Fitting a nanobody to a DUF4031 protein

How do you grip a surface that is greasy in one place and charged in the next? This site on a DUF4031 domain-containing protein from Methylobacteriaceae combines a loop rich in proline and alanine, whose side chains offer no hydrogen bonds, with a helix bearing negatively charged glutamates. A binder has to accommodate both kinds of chemistry.

The target sequence is: MNISLPRAPAPAIYVDDAIHSWRGRLWAHLFSPDIEALHEFAARLGMRRDWFQQPPKASWPHYDLTESRRSQALRLGAVAADRSTTLEVAWRLQGTLTPAREARLAAYRASLPSISRPAPRPVQFALPGL

The starting binder is a nanobody: QLQLVESGGGLVQPGGSLRLSCAASGFTLSYYYLAWVRQPHGKGLEYIATIYSGGTSDWYSDSVKGRFTISRDNAKNTLYLQMNSLKPEDTAMYYCARLVFRRGEYEIAYKGQGTQVTVSS

In silico complex, binder last:
């Protein structure tokens, strides 16, 4: 009898905002809670394995993306992550997502405007002042 | 060199408890989707519990839900299975496994040599 796990979604591949300035360019991070999936996705972007950043050289596992590779990643199905998602995944991978850090993420998310947290609302046509 | 080494199996009476351990070397456990699987003598593999850094909840098969608990100690790079209220039907070789997502489904990429659990009076 073949056994399989219940259907589960593919591991998410994330990109954050390109805010890290270096050598006249802005950089973003490519990351995932599943590092094997991350490496496979990075290879599809033409990235080399030895560009992978992880402890002790970096504080968490990720690849650095140029703006052009970030755009390509989104076209290939990567999901844009806000800062709270980036921190949560990094801390889970590090094993440092303590109850205090979970509480800080929850507080941050509760402080966001409602339209930035839930599923996207339909765009209201010509609705000035809102 | 990647290794998964299970331990903690043994002979136990029905209603008893055991805690299995899986020590990983050569890779960081928290980077991957992990499972406990079991194989009763003469039968196929069965997934019993999974743990994943990208999700908020562990998964358990219906046959063990409420009795078994999967957990992980990242500092020791070790996976655990706490087994309570053991039944003769739980008798099997138990393996920890590293999963990989391939072609729309999860597959076992790696498993250890296993540890035998025997539940009988």
């Amino acid at each position: 009898m073949n056994i399989s796990l219940p259907r589960a979604p593919a591991p998410a591949i994330y990109v954050d905002d390109a805010i890290h300035s270096w050598r006249g360019r802005l950089w973003a991070h490519l990351f995932s809670p599943d590092i094997e999936a991350l490496h496979e996705f990075a290879a599809r972007l033409g990235m080399r394995r030895d560009w992978f950043q992880q402890p002790p050289k970096a504080s968490w596992p990720h690849y650095d993306l140029t703006e052009s590779r970030r755009s390509q990643a989104l076209r290939l199905g990567a999901v844009a992550a806000d800062r709270s998602t980036t921190l949560e995944v990094a801390w889970r991978l590090q094993g440092t997502l303590t109850p205090a850090r979970e509480a800080r993420l929850a507080a941050y998310r509760a402080s966001l405007p409602s339209i930035s947290r839930p599923a996207p609302r339909p765009v209201q046509f010509a609705l000035p002042g809102l | 060199q990647l290794q998964l080494v299970e331990s903690g199996g043994g002979l136990v009476q029905p209603g008893g408890s055991l805690r299995l351990s899986c020590a990983a070397s050569g890779f960081t456990l928290s980077y991957y989707y992990l499972a406990w699987v079991r194989q009763p003598h003469g039968k196929g593999l069965e997934y019993i519990a999974t743990i994943y850094s990208g999700g908020t909840s562990d998964w358990y098969s219906d046959s063990v839900k409420g009795r078994f608990t999967i957990s992980r100690d990242n500092a020791k790079n070790t996976l655990y299975l706490q087994m309570n209220s053991l039944k003769p039907e739980d008798t099997a070789m138990y393996y920890c496994a590293r999963l990989v997502f391939r072609r729309g489904e999860y597959e076992i990429a790696y498993k250890g040599q296993g540890t035998q659990v025997t539940v009988s009076s």

None of these binders has been made or assayed, so all structures and outcomes are computed predictions. Residues are numbered sequentially along each chain, without an antibody numbering scheme.

In the starting model, the nanobody's Y33, Y47, T50, W59 and Y106 gather around target L5, while its F101 rests farther along the same loop. Binder Y31 meets target I35, and binder R98 and R102 pair with the acidic helix. Each variant makes a substitution in the baseline, meaning the best design so far.

What happens when Y33S swaps a tyrosine for a small serine? It is predicted to improve binding greatly. The tyrosine lies against target L5, whereas the serine only grazes target D34. Nearby, binder S53 gains a hydrogen bond to the backbone of target P33, and binder Y52 moves from that proline to target A8. Removing the ring may let these neighbors settle, outweighing the lost contacts of binder R98 with target E36 and binder Y106 with target P11. Y33S joins the baseline.

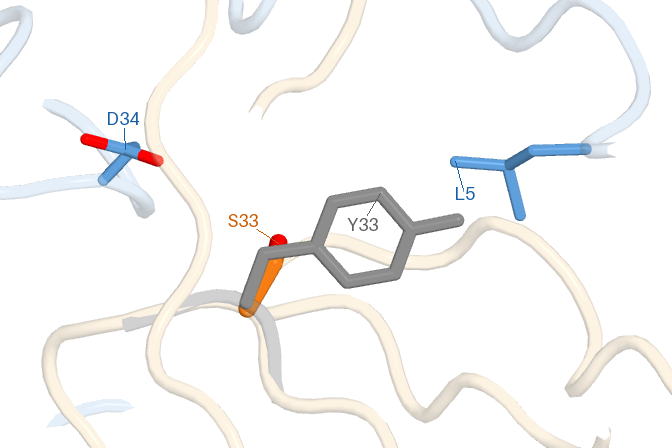
Y33S near target L5 and D34, with the old side chain gray, the new one orange and target residues blue. Each close-up shows one of several predicted models, with close polar atoms joined by dashes; the description keeps to bonds found in a majority of the models.

How does a larger ring, F101W, fare? This variant underperforms in silico. Tryptophan keeps phenylalanine's contacts with target A10 and P11 and adds P9, but binder R102 loses its salt bridges to target E36 and E40. The extra bulk may displace the neighboring arginine.

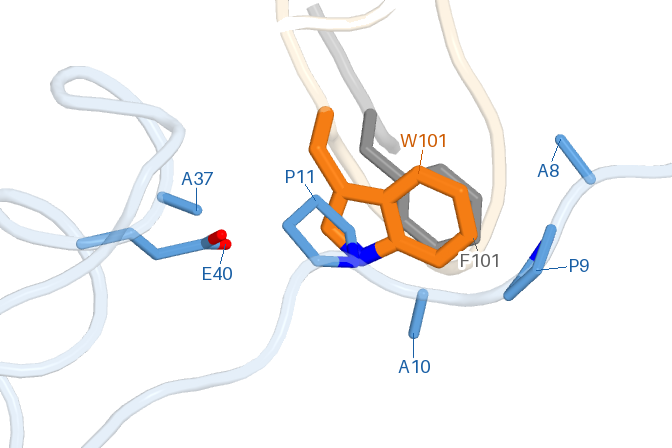
F101W beside target A8 through P11, A37 and E40.

And a small, polar side chain there, F101T? The substitution is predicted to be very harmful. Threonine holds target P11 but lets go of A10, and the same R102 salt bridges disappear. The phenyl ring may help position this binder loop as well as cover the target.

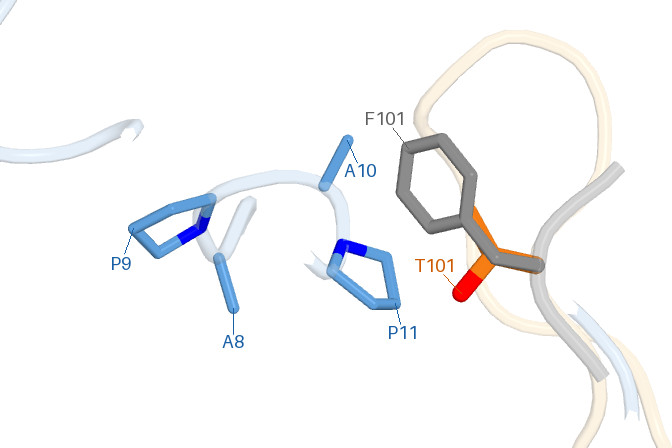
F101T beside target A8 through P11.

Does adding a methyl group with G54A matter? Predicted binding is essentially unchanged. Glycine skims target P33 and R92, while alanine sits against P33. Binder Y47 and I108 also reach target M1, and binder R98 regains target E36, but these additions bring no clear benefit, so the baseline keeps glycine.

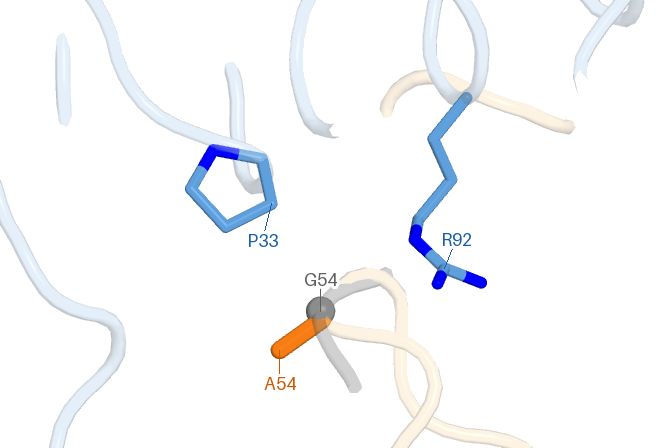
G54A with target P33 and R92.

What does S53R do? It is predicted to destabilize the complex severely. Serine hydrogen-bonds to the backbone of target P33, and a long, charged arginine may not fit in its place. The variant cannot be placed reliably on the target, so that explanation is tentative.

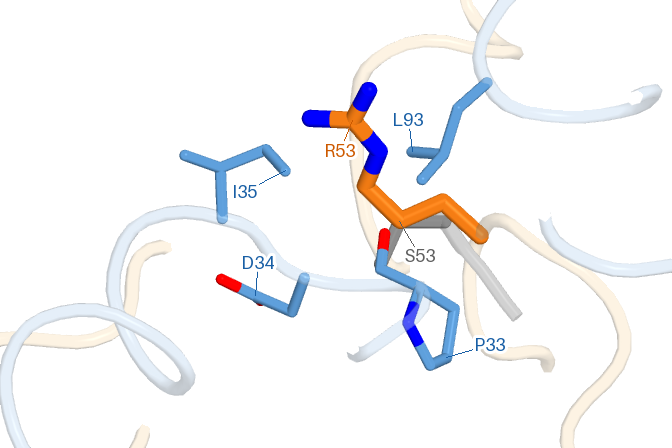
S53R with target P33, D34, I35 and L93.

What about histidine at binder position 33, S33H? The result is a far poorer predicted binder. Serine makes only glancing contact with target D34, and histidine yields no trustworthy binding geometry to compare. Since serine also beats tyrosine here, the position seems to favor a small side chain.

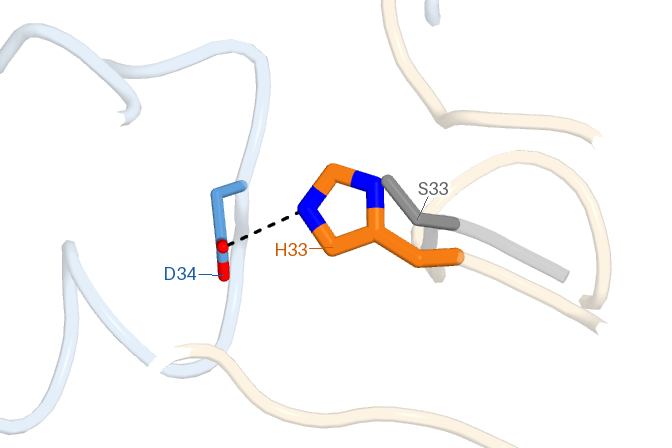
S33H next to target D34.

How does the complex respond to the extra hydroxyl of F101Y? The change is predicted to be harmless, though no real advance. Tyrosine covers target A10 and P11 just as phenylalanine does, suggesting that the shared ring shape is what counts. Binder R98 pairs with target E36 again, but F101 stays in the baseline.

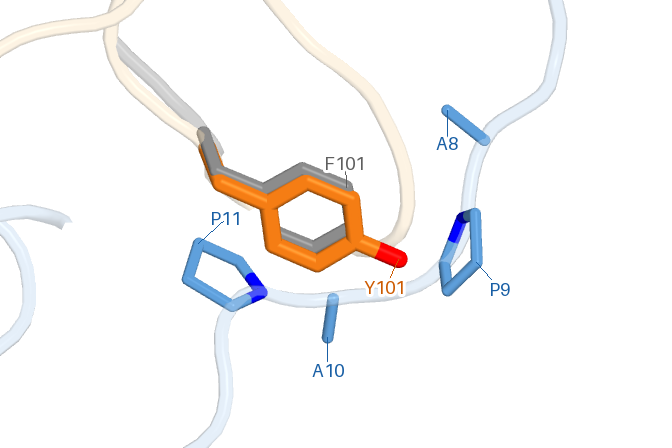
F101Y alongside target A8 through P11.

What if Y31N replaces an aromatic ring with a short amide? This is predicted to impair binding badly. Tyrosine nestles against target I35, P61 and L93, and its backbone hydrogen-bonds to that of I35. Asparagine probably cannot cover this nonpolar patch, although the variant's placement is too uncertain to reveal its contacts.

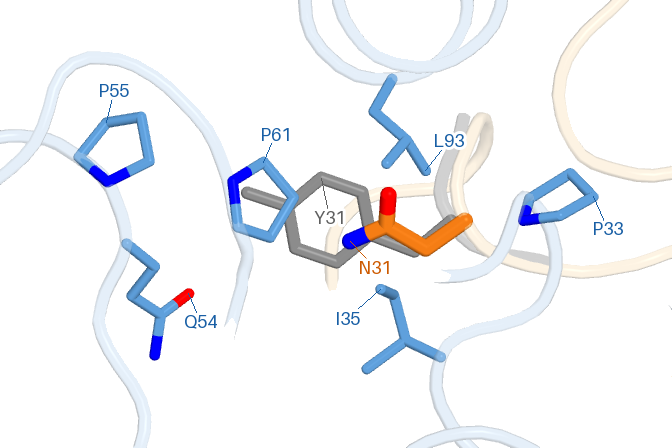
Y31N, overlaid on the earlier design's pose, with target residues including I35, P61 and L93.

How does tryptophan do at binder position 53, as S53W? It underperforms by a wide margin in silico. The ring touches target P11, P33 and D34, and other contacts appear elsewhere, but serine's hydrogen bond is gone and binder R102 loses target E36. Taken with the arginine result, this suggests a spot suited to a small hydrogen-bonding group.

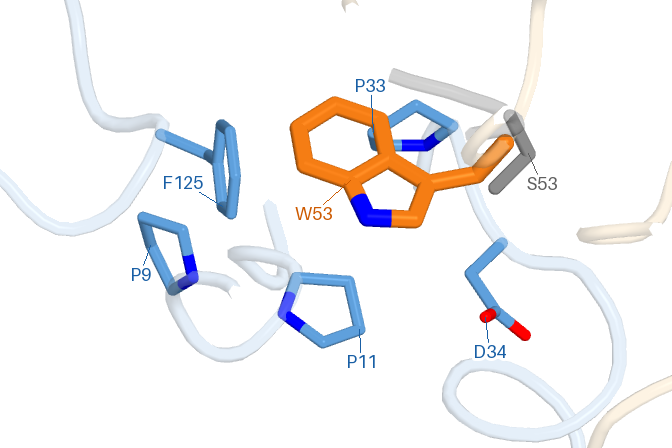
S53W among target P9, P11, P33, D34 and F125.

What comes of a branched hydrocarbon, F101I? Predicted binding is strongly impaired. Like threonine, isoleucine retains target P11 without A10. Target E36 gains binder R98 but loses binder R102. Being hydrophobic is apparently not enough to stand in for a flat, six-membered ring.

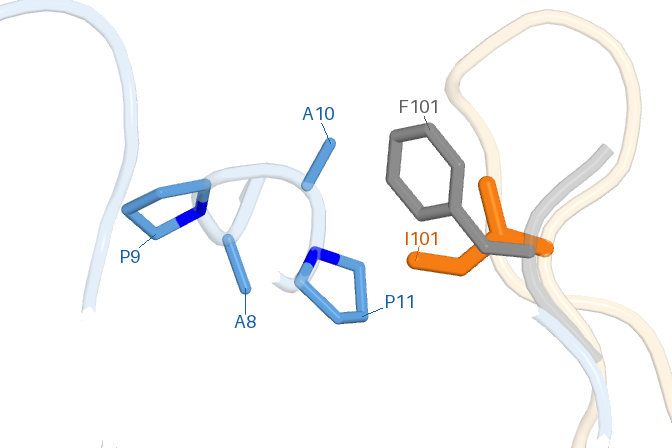
F101I beside target A8 through P11.

Does exchanging one aromatic for another with W59Y make a difference? It is predicted to be neutral. Tyrosine lies against target L5 and P6 as tryptophan does, so either ring seems to supply enough surface. The bridge from binder R98 to target E36 returns, and the baseline retains W59.

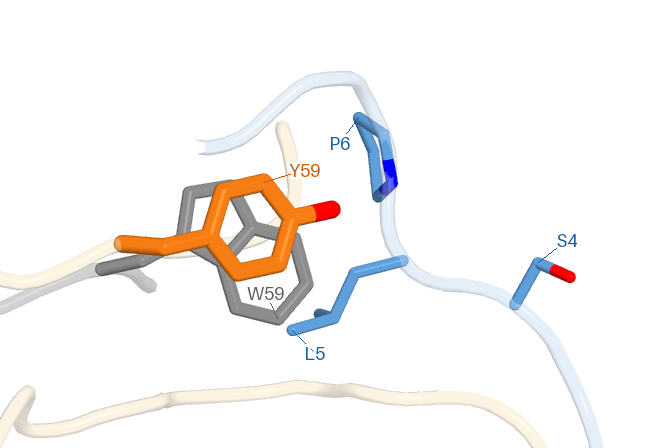
W59Y with target S4, L5 and P6.

What is the effect of the extra carbon in V100L? The substitution is predicted to destabilize the complex. Valine and leucine both contact target E36, but with leucine that glutamate switches partners from binder R102 to binder R98. The longer side chain may disturb a more favorable arrangement of charges.

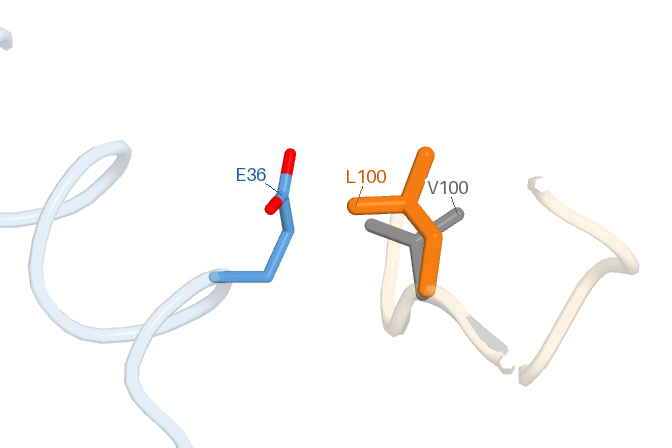
V100L next to target E36.

What happens when E107Q removes a negative charge? This variant outperforms the baseline in silico and replaces it. Neither side chain makes lasting contact with the target, but binder R98 regains its salt bridge to target E36. That bridge also appears in neutral and poorer variants, so it cannot be the whole explanation. Reduced repulsion from the acidic helix is one possibility.

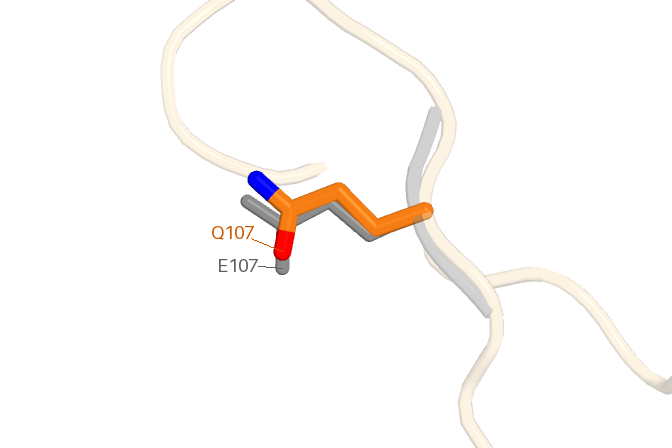
E107Q, with no target residue close enough to draw.

With Y33S and E107Q in place, how does G54A behave? Once more, predicted binding hardly moves. Alanine again turns a light brush with target P33 and R92 into firmer contact with P33. The methyl group seems tolerated, but it is not carried forward.

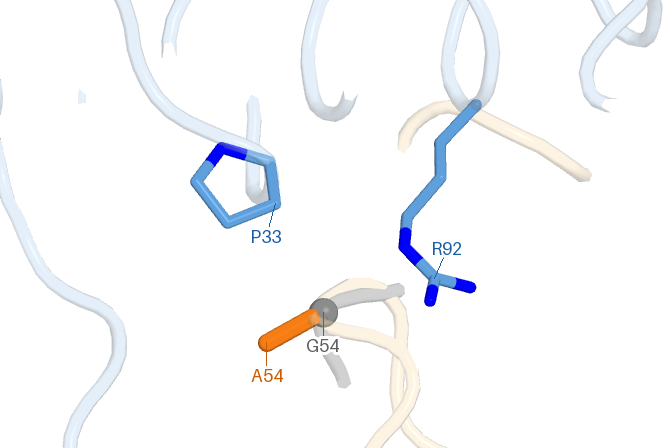
G54A near target P33 and R92.

What about the adjacent glycine, with G55T? This makes a poorer predicted binder. Both residues only graze target R92, and binder Y52 and S53 actually gain packing, so the contacts do not explain the decline. Perhaps the turn needs glycine's backbone freedom.

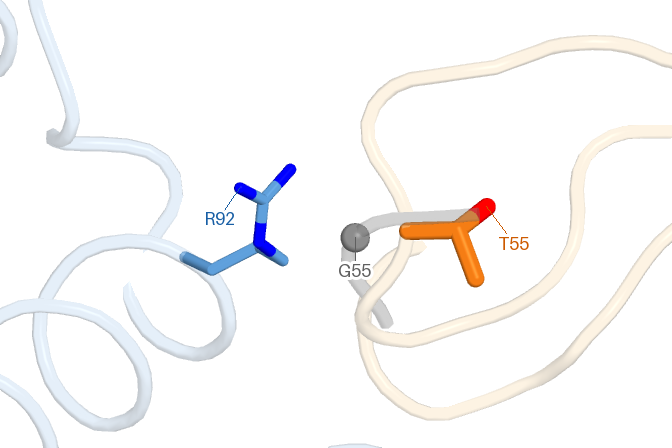
G55T beside target R92.

How does F101W fare in the baseline containing Q107? Here it is predicted to be very harmful. Phenylalanine now reaches target P9 as well as A10 and P11, so tryptophan finds no new partner. Binder R102 again loses target E36 and E40, a cost that new packing between binder S30 and target L93 apparently cannot offset.

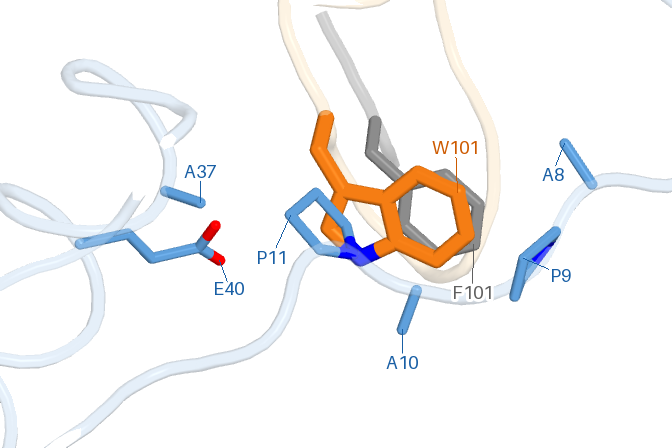
F101W with target A8 through P11, A37 and E40.

What follows from removing a different negative charge with D58T? It is predicted to impair binding sharply. Neither aspartate nor threonine consistently touches the target, and added contact between binder S53 and target D34 does not account for the loss. The aspartate might support the nanobody's own structure.

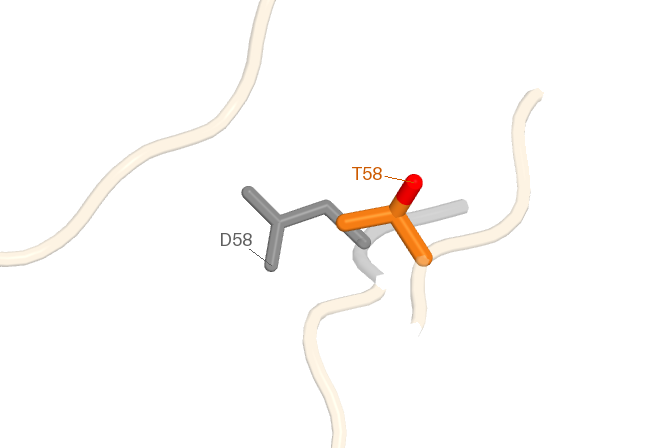
D58T, with no target residue near enough to show.

The best design overall carries Y33S and E107Q. It is a far better predicted binder than the start, and its interface is modelled with confidence.

Its sequence is: QLQLVESGGGLVQPGGSLRLSCAASGFTLSYYSLAWVRQPHGKGLEYIATIYSGGTSDWYSDSVKGRFTISRDNAKNTLYLQMNSLKPEDTAMYYCARLVFRRGEYQIAYKGQGTQVTVSS

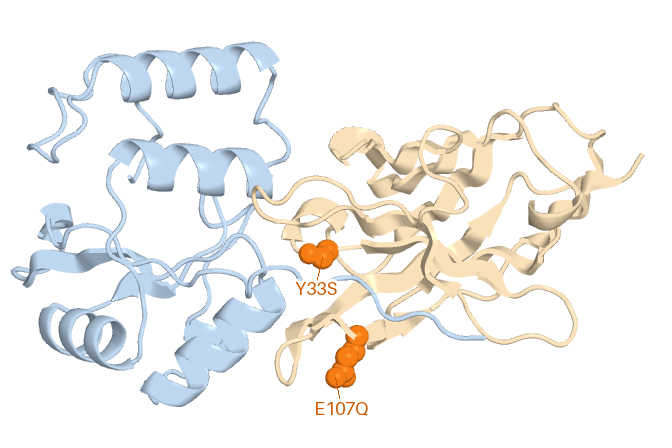
The whole final complex, with the target pale blue, the binder pale orange and the Y33S and E107Q side chains as orange spheres.

For this target, the predictions favor aromatic side chains on the nonpolar surfaces: binder Y31 against target I35, P61 and L93, tryptophan or tyrosine at binder position 59 against target L5 and P6, and phenylalanine or tyrosine at binder position 101 against target A10 and P11. At the acidic helix they favor binder R98 and R102, with valine preferred to leucine at position 100. Every variant seen to break the bridge from R102 to target E36 does worse, even when R98 takes over.

Elsewhere on the binder, the predictions favor small serines at 33 and 53, the latter hydrogen-bonded to the target backbone, along with glycine at 55, aspartate at 58 and neutral glutamine at 107. They argue against bulk at 33 or 53, against a larger or nonaromatic side chain at 101, and against assuming that added contact or one less negative charge will always help.